# Nanobody substitutions at a tryptophan-bearing site on a bacterial nucleotidyltransferase

A tryptophan is the most distinctive residue of this site on a bacterial nucleotidyltransferase. It belongs to a helical surface shared with tyrosines and isoleucines, beside a strand and loops that carry acidic side chains. The binder is a 117-residue nanobody. All structures and binding outcomes here are computer predictions, and none has been measured.

Target sequence: MDQESVRDIVRRFARALRDRGIEPERMVLYGSQARGDATEASDIDVLVVSPGFAGKSYWERIDVLSEAIYAVYAPLEAVAMTPEEWRTNDSLLGDCIREGETVLEV

Starting nanobody: EVQLVESGGGLVQPGGSLRLSCVGSGRGFSHFPVGWYRQAPGQEPEFLARINIVGFATYADSVKGRFTISRDLAKSTVYLQMDYLKPEDTAVYYCNARLGAGLFDAWGQGTQVTVSS

A model of the two together, with the target as the first chain:
């Protein structure tokens, strides 16, 4: 999958999130697409950073992300963080994402 | 927590078919991609296929055209239909759920497939 197709999918996903009340502040492409070693199906792994996730539990965030993913027919997967979580994340997840490519930022 | 159980393995003759099932439990099963891998003794694990929540399916080149992945969300089940089986398809087959966009995985216990005359 080429870079233009990935960017189009991310734009459509961002629109789907906005339609559901989640304004993305930052979107980061990570995983195999970001590293250039996508040998397994070229999944698109995206972190969504938004203040709209504040106060939402893990499952509430998964529900919102899944609804937006349903609006986009693509091999897309996503995780959510608040801006505070983005700034303070020191987990293995944070390490993978810090190596990622920011593809949307306001 | 997602738990996965594979079934449908067994002994089959070359040229035959099998359908593997991966039954998932737990809240997140319907929210994550599910895939199939296999591993033969002394070999590295091999990716075979994955299907996401919208039904987008991807296949390894080695099985494209012979294997078909499908998903029944109402039954919390992902299937791998394997046709035109060859002795080199002999392996333990695992299903896998990609949690957290590939940062956490859940794995089943595996089901043995043996293709032999």
């Amino acid at each position: 999958m080429d870079q233009e197709s990935v960017r189009d999918i991310v734009r459509r996903f961002a629109r789907a999130l906005r339609d559901r009340g989640i304004e993305p502040e930052r979107m980061v492409l990570y995983g195999s697409q970001a590293r250039g070693d996508a040998t397994e199906a070229s999944d698109i792994d995206v972190l969504v950073v938004s203040p709209g996730f504040a106060g939402k539990s893990y499952w509430e965030r998964i529900d919102v992300l899944s609804e937006a993913i349903y609006a986009v027919y693509a091999p897309l997967e996503a995780v959510a963080m608040t801006p505070e979580e983005w700034r303070t994340n020191d987990s293995l997840l944070g390490d993978c994402i810090r190596e990622g490519e920011t593809v949307l930022e306001v | 927590e997602v738990q996965l159980v594979e079934s449908g393995g067994g002994l089959v003759q070359p040229g035959g078919s099998l359908r593997l099932s991966c039954v998932g439990s737990g809240r997140g099963f319907s929210h994550f991609p599910v895939g199939w891998y296999r591993q033969a003794p002394g070999q590295e694990p091999e990716f075979l296929a994955r299907i996401n929540i919208v039904g987008f399916a991807t296949y390894a080149d080695s099985v494209k055209g012979r294997f078909t992945i499908s998903r029944d969300l109402a039954k919390s089940t992902v299937y791998l239909q394997m046709d035109y089986l060859k002795p080199e398809d002999t392996a333990v087959y695992y299903c896998n759920a990609r949690l957290g966009a590939g940062l956490f995985d859940a794995w089943g216990q595996g089901t043995q497939v043996t293709v032999s005359s």

Numbering runs sequentially along each chain and follows no antibody scheme. Substitutions are always in the nanobody. Each candidate is built from, and compared with, the working design, which is the best so far and initially the starting sequence.

## 1. F32P, R50G, N52T, F56Y

In CDR1, F32 rests on target I62. In CDR2, R50 forms a salt bridge with target D43, N52 hydrogen-bonds to the target's A74 backbone, and F56 lies against the target loop of Y73, A74 and P75.

The candidate is predicted to bind more weakly, and the model cannot place it reliably. Losing an aromatic contact and a charge pair together could explain this, but no substitution is isolated.

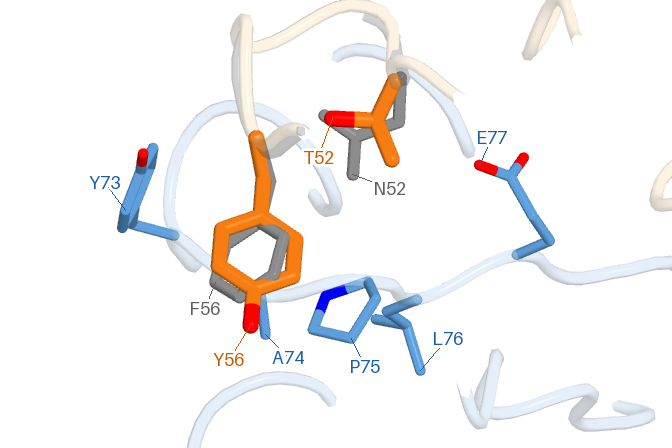
F56Y and N52T overlaid on the earlier pose near target Y73 to E77, with old side chains gray, new ones orange and target residues blue. In every panel, a dashed line is a polar contact in that particular model; the text follows the consensus of the predictions, so the two can differ.

## 2. H31N, G55F, F56Y, T58P

H31 in CDR1 touches target I62 and hydrogen-bonds to target D63. In CDR2, G55 grazes target Y73, F56 covers the loop beginning there, and T58 meets target A41.

The result is a predicted loss, with no dependable binding mode. Replacing a flexible glycine and introducing a proline may distort CDR2.

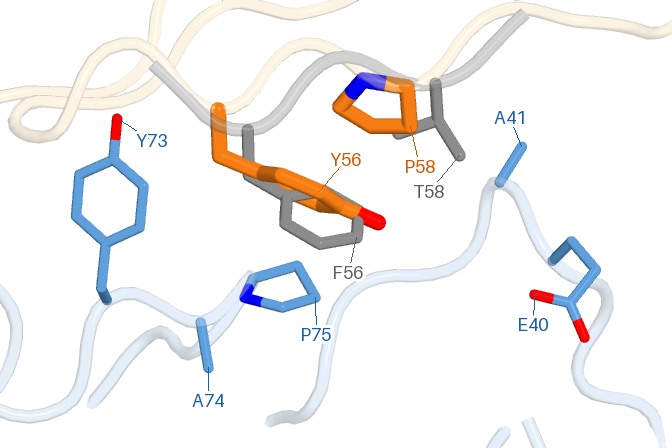
F56Y and T58P beside target E40, A41, Y73, A74 and P75.

## 3. R98E

R98 in CDR3 forms salt bridges with target D43 and D45.

This variant is expected to be a weaker binder, and its position on the target is uncertain. Glutamate reverses the charge facing two aspartates, probably turning attraction into repulsion.

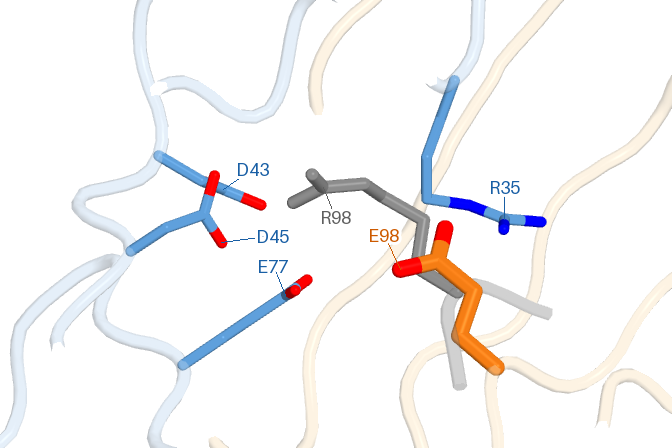
R98E with target R35, D43, D45 and E77.

## 4. L103F

L103 in CDR3 makes a nonpolar contact with target L93.

Predicted binding is essentially unchanged, so leucine stays. The phenylalanine keeps target L93 and reaches target M81. Elsewhere, nanobody F32, I53 and T58 gain contacts, while H31 loses its hydrogen bond to target D63. The larger ring appears to fit without a net benefit.

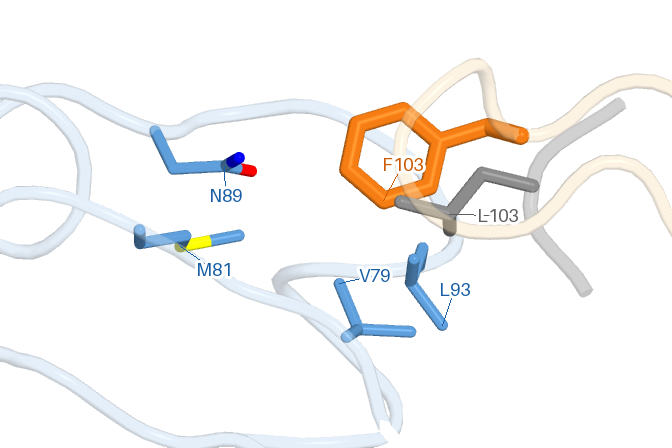
L103F near target V79, M81, N89 and L93, with the old binder overlaid on the new pose.

## 5. R27V

R27 in CDR1 lies against the site's tryptophan, target W59, and forms a salt bridge with target D63.

The model predicts about the same binding, and the substitution is not kept. Valine preserves the W59 contact but cannot pair with D63. Nanobody H31 exchanges its D63 hydrogen bond for contact with W59, and R50 gains a hydrogen bond to the target's A41 backbone. Such adjustments may offset the missing salt bridge.

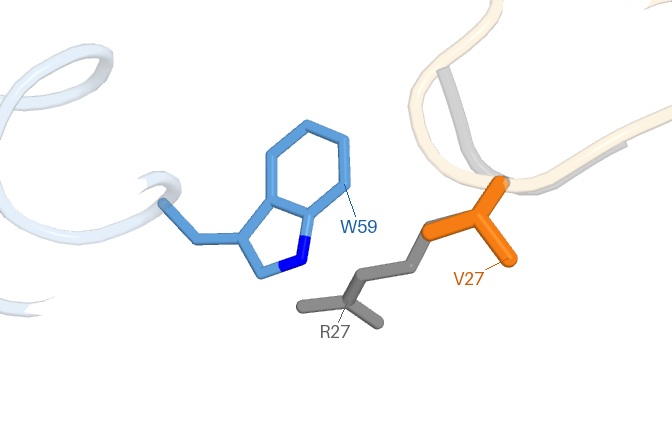
R27V beside target W59, with the old binder overlaid on the new pose.

## 6. P33K, V54L, G55I, A101I

P33 in CDR1 touches target E77, and A101 in CDR3 touches target E77 and A78. In CDR2, V54 nestles among target I69, Y70 and Y73, while G55 only brushes Y73.

Weaker binding is predicted, and no convincing complex emerges. Every replacement is larger than the original, so crowding is plausible, although its location is unknown.

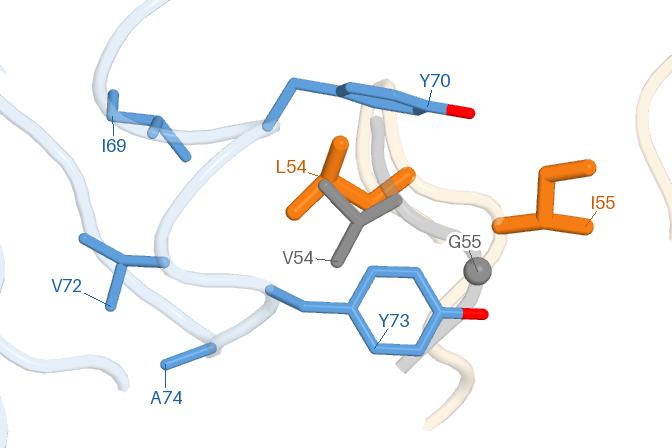
V54L and G55I near target I69, Y70, V72, Y73 and A74.

## 7. R27I, F32L, F56M, T58I

In CDR1, R27 engages target W59 and D63, and F32 rests on target I62. In CDR2, F56 covers target Y73 to P75, and T58 touches target A41.

The combination gives a predicted loss and cannot be placed with confidence. Since valine is tolerated at position 27, the removal of two aromatic rings is a likelier cause than the lost charge alone.

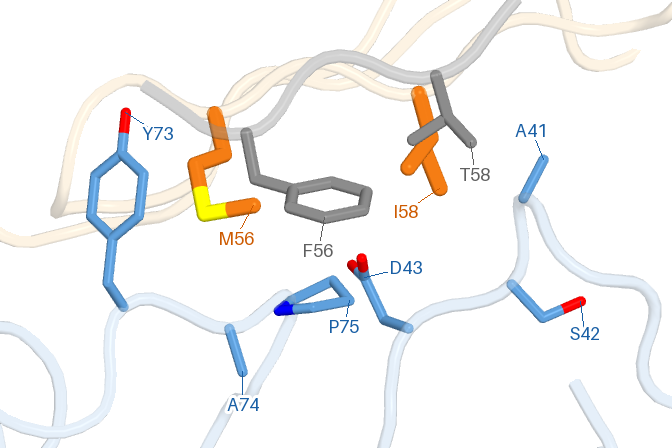
F56M and T58I with target A41 to D43 and Y73 to P75.

## 8. G100I

G100 in CDR3 makes only glancing contact with target V79.

There is no appreciable change in predicted binding, and glycine remains. Isoleucine merely skims target Y58, V79 and L93, so it probably buries little extra surface. The nanobody's L99 backbone gains a hydrogen bond to target Y58, while H31 loses its bond to target D63.

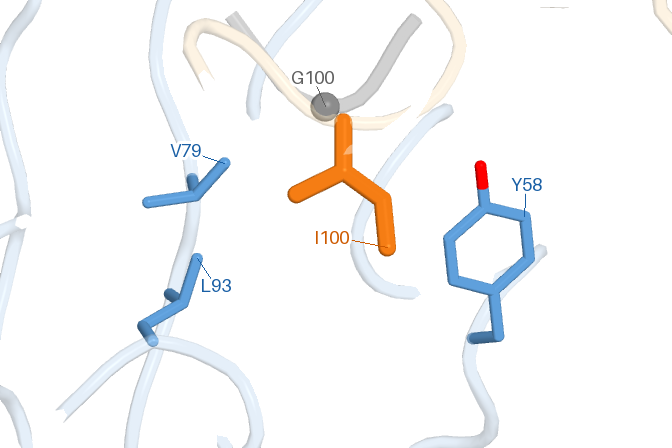
G100I near target Y58, V79 and L93.

## 9. P33S, V54I, R98E, A101G

Nanobody P33 and A101 both touch target E77, with A101 also meeting target A78. V54 sits against target I69, Y70 and Y73, and R98 pairs with target D43 and D45.

The candidate is predicted to bind more weakly and has no well-defined placement. R98E is unfavorable by itself in candidate 3 and may suffice here, so little can be said of the other substitutions.

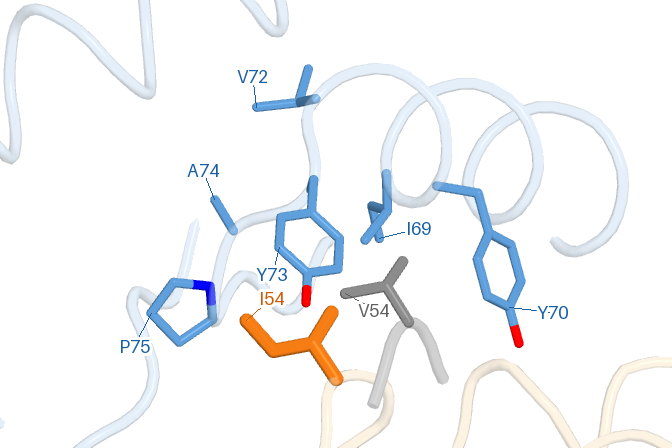
V54I among target I69, Y70 and V72 to P75.

## 10. G28R

G28 in CDR1 lies at the margin of target W59, making little contact.

This substitution yields a predicted gain and enters the working design. The arginine lies against target W59 and D63 and forms a salt bridge with D63. Its long chain and charged tip seem well suited to an aromatic ring beside a carboxylate.

The whole pose also shifts, so the benefit may not be purely local. The nanobody's S30 backbone hydrogen-bonds to target Y70, H31 meets target S66, and R50 pairs with target E77, while R98 loses its salt bridges to target D43 and D45.

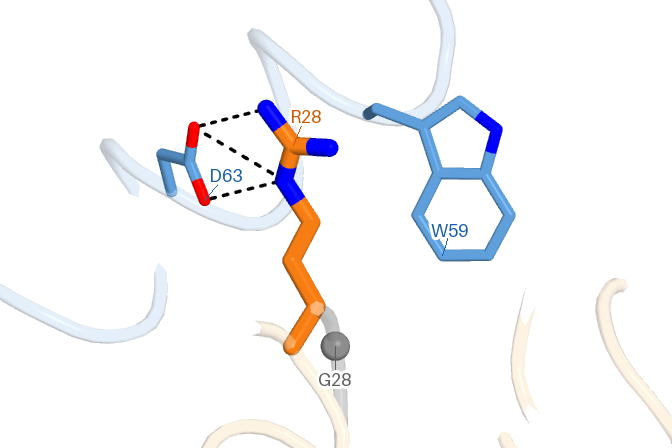
G28R beside target W59 and D63, with the old binder overlaid on the new pose.

## 11. F32Y

In the shifted pose, F32 in CDR1 contacts both target W59 and I62.

The tyrosine variant is expected to be a weaker binder, and the model settles on no reliable arrangement. The only addition is a hydroxyl, which may lack room or a polar partner in this hydrophobic patch.

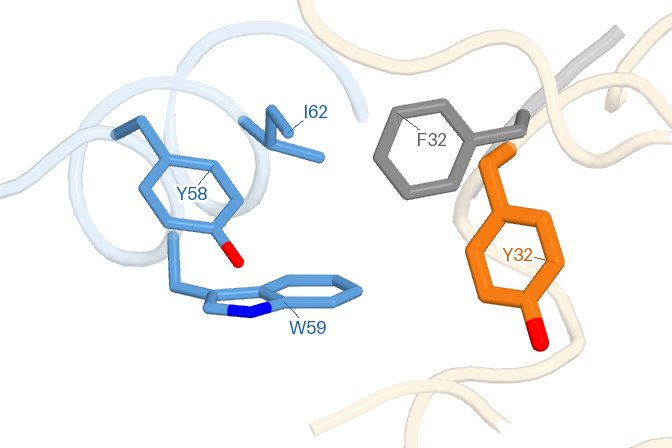
F32Y with target Y58, W59 and I62.

## 12. F32L

The same phenylalanine, seated on target W59 and I62, becomes leucine.

A loss is predicted, so F32 stays. Leucine keeps target W59 but misses I62, which nanobody H31 also releases. New contacts from CDR3, including a salt bridge between R98 and target D45, apparently do not compensate. Together with the tyrosine result, this suggests a preference for a flat, wholly nonpolar ring.

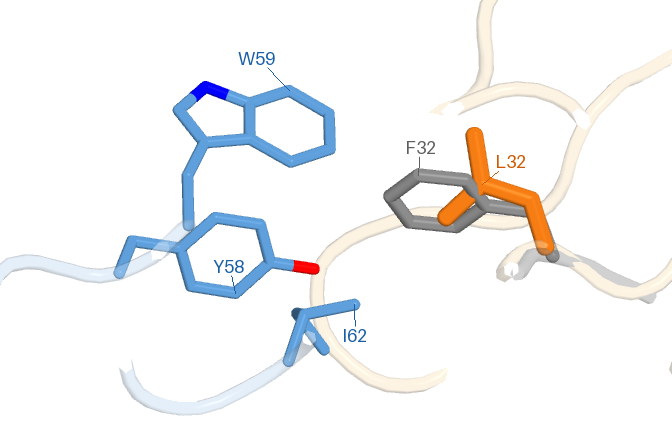
F32L with target Y58, W59 and I62.

## 13. F32G, N52V, L103H, F104L

Nanobody F32 contacts target W59 and I62, and N52 hydrogen-bonds to the target's A74 backbone. In CDR3, L103 touches target Y58, V79 and L93, and F104 also rests on target Y58.

The predicted loss is large, and no credible complex forms. The set strips away aromatic surface and puts a polar histidine against hydrophobic partners, though the individual costs cannot be separated.

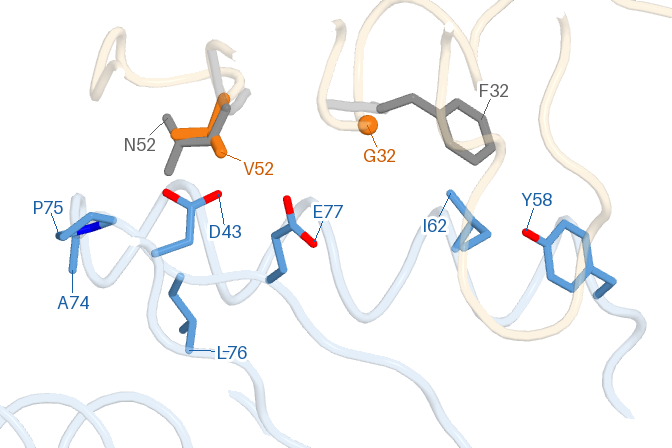
N52V and F32G overlaid on the earlier pose near target D43, Y58, I62 and A74 to E77.

## 14. P33T, N52T, T58K, L99T

P33 in CDR1 touches target E77, and L99 in CDR3 touches target V79. In CDR2, N52 hydrogen-bonds to the target's A74 backbone, while T58 both rests on target A41 and bonds to its backbone.

The candidate is predicted to bind much more tightly and becomes the working design, with all four substitutions. T33 hydrogen-bonds to target E77, and T99 hydrogen-bonds to target Y58 while contacting I62. T52 only grazes target D43 and P75, and K58 retains contact with target A41. Nanobody R50 trades its salt bridge with target E77 for a hydrogen bond to the A41 backbone.

Small hydroxyl-bearing side chains at 33 and 99 plausibly satisfy polar groups that proline and leucine cannot, but the credit belongs to the set. N52T also occurs in candidate 1, a predicted loss, which shows how little a combination reveals about one member.

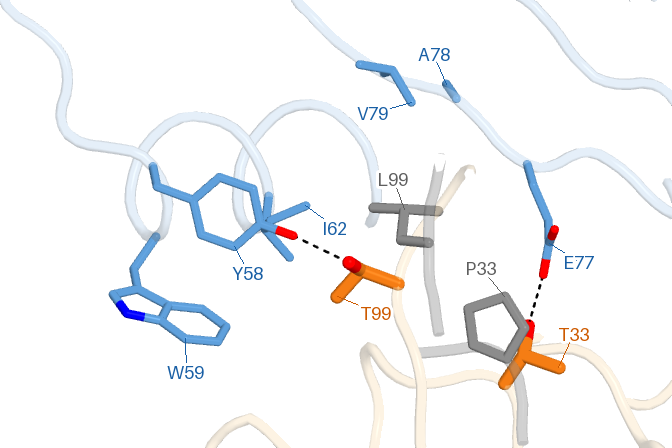
L99T and P33T with target Y58, W59, I62 and E77 to V79.

## 15. R28G, F32Y, T33R, T52N

In CDR1, R28 engages target W59 and D63, F32 rests on W59, and T33 hydrogen-bonds to target E77. T52 in CDR2 lightly touches target D43 and P75.

This is expected to be a much weaker binder, with no trustworthy placement. Undoing the favorable G28R and repeating the unfavorable F32Y probably contribute, leaving the effects at 33 and 52 unresolved.

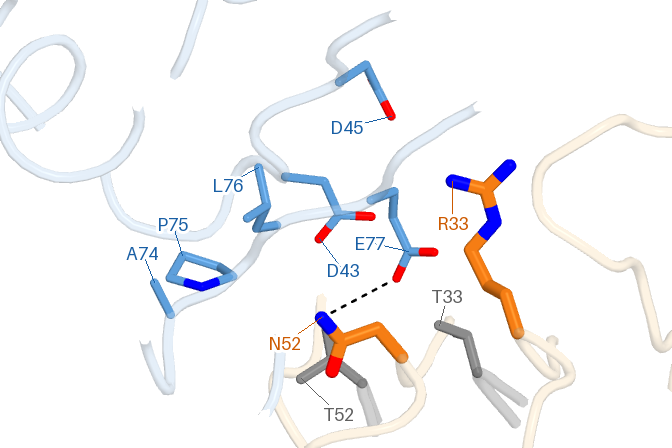
T33R and T52N near target D43, D45 and A74 to E77.

## 16. F32W, V54T, R98G, T99Y

Nanobody F32 touches target W59, and V54 sits against target I69, Y70 and Y73. In CDR3, R98 now pairs with target D43 and E77, while T99 bonds to target Y58 and touches I62.

Predicted binding falls sharply, and the complex is poorly defined. Lost salt bridges, added bulk at 32 and 99, and a hydroxyl in the hydrophobic contact at 54 could each play a part.

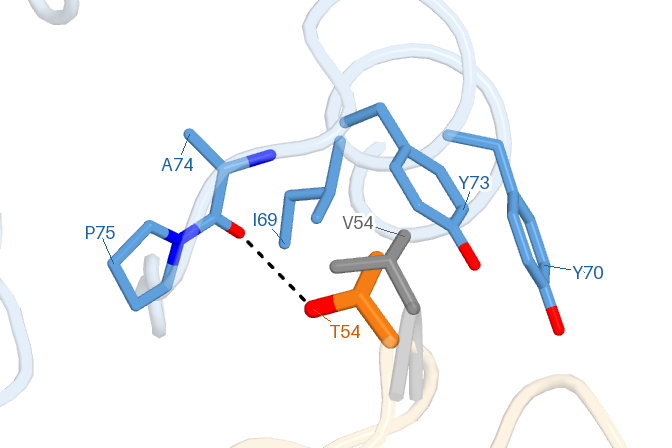
V54T beside target I69, Y70 and Y73 to P75.

## 17. A101Y

A101 in CDR3 now rests against target L93.

The outcome is a large predicted loss. Tyrosine keeps target L93 and adds target Y30, but nanobody R50 and K58 both lose contact with target A41. The bulky ring may prop the nanobody away from that loop, although the contacts alone do not explain a loss this large.

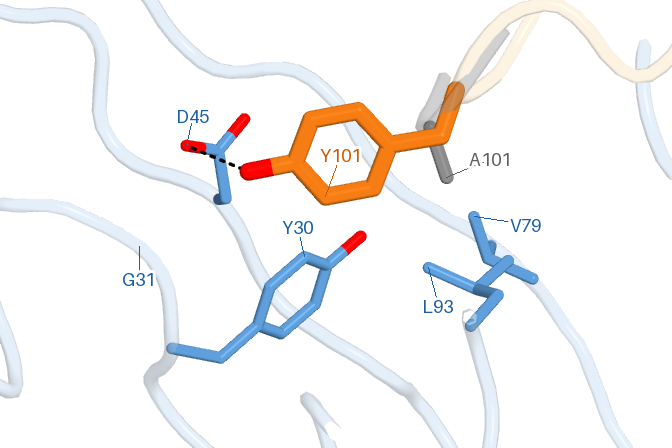
A101Y with target Y30, G31, D45, V79 and L93.

## 18. R98G

R98 in CDR3 forms salt bridges with target D43 and E77.

The variant is predicted to bind far more weakly. Glycine makes no persistent target contact, and nanobody R50 loses its hydrogen bond to the target's A41 backbone. Removing the arginine is thus costly even without charge reversal, probably because it complements the acidic patch and may also help shape CDR3.

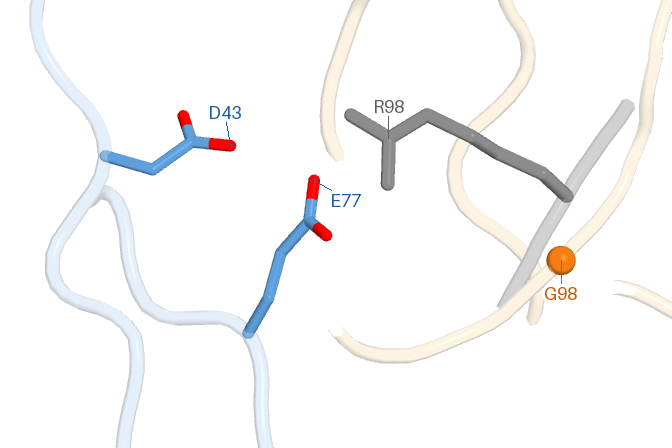
R98G beside target D43 and E77.

## The final design and the target's preferences

The best design overall is candidate 14, carrying G28R, P33T, N52T, T58K and L99T. It is predicted to bind much more tightly than the starting nanobody, with moderate confidence in the modelled interface.

Final nanobody: EVQLVESGGGLVQPGGSLRLSCVGSGRRFSHFTVGWYRQAPGQEPEFLARITIVGFAKYADSVKGRFTISRDLAKSTVYLQMDYLKPEDTAVYYCNARTGAGLFDAWGQGTQVTVSS

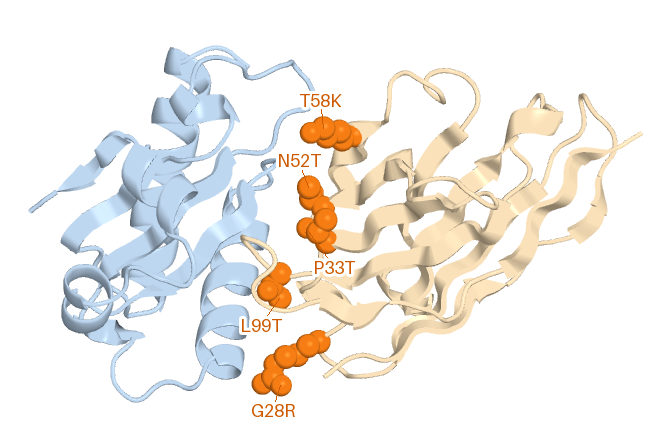
The final complex, with the target pale blue, the nanobody pale orange and side chains that differ from the start as orange spheres.

The predictions favor positive charge facing both acidic regions. Nanobody R28 pairs with target D63 while lying against W59, and R98 pairs with target D43 and E77, with R50 also engaging D43. R27 reaches D63 too, but appears replaceable in the starting design. Threonines at 33 and 99 supply hydrogen bonds to target E77 and Y58, although their support comes only from a combined change.

Between these polar contacts, the models favor well-fitted hydrophobic side chains. Phenylalanine at nanobody position 32, against target W59, is preferred to both tyrosine and leucine. I53, V54 and F56 cover the target surface from S66 to P75, while L103 and F104 gather around target Y58. Of these five, only L103 is varied alone, and it tolerates phenylalanine.

The predictions argue against removing or reversing the charge at 98, replacing F32, and exchanging the small alanine at 101 for a bulky tyrosine. Added hydrophobic bulk at 100 or 103 brings no predicted advantage in the starting design. What the models favor is a side chain whose size and polarity match the target surface it faces.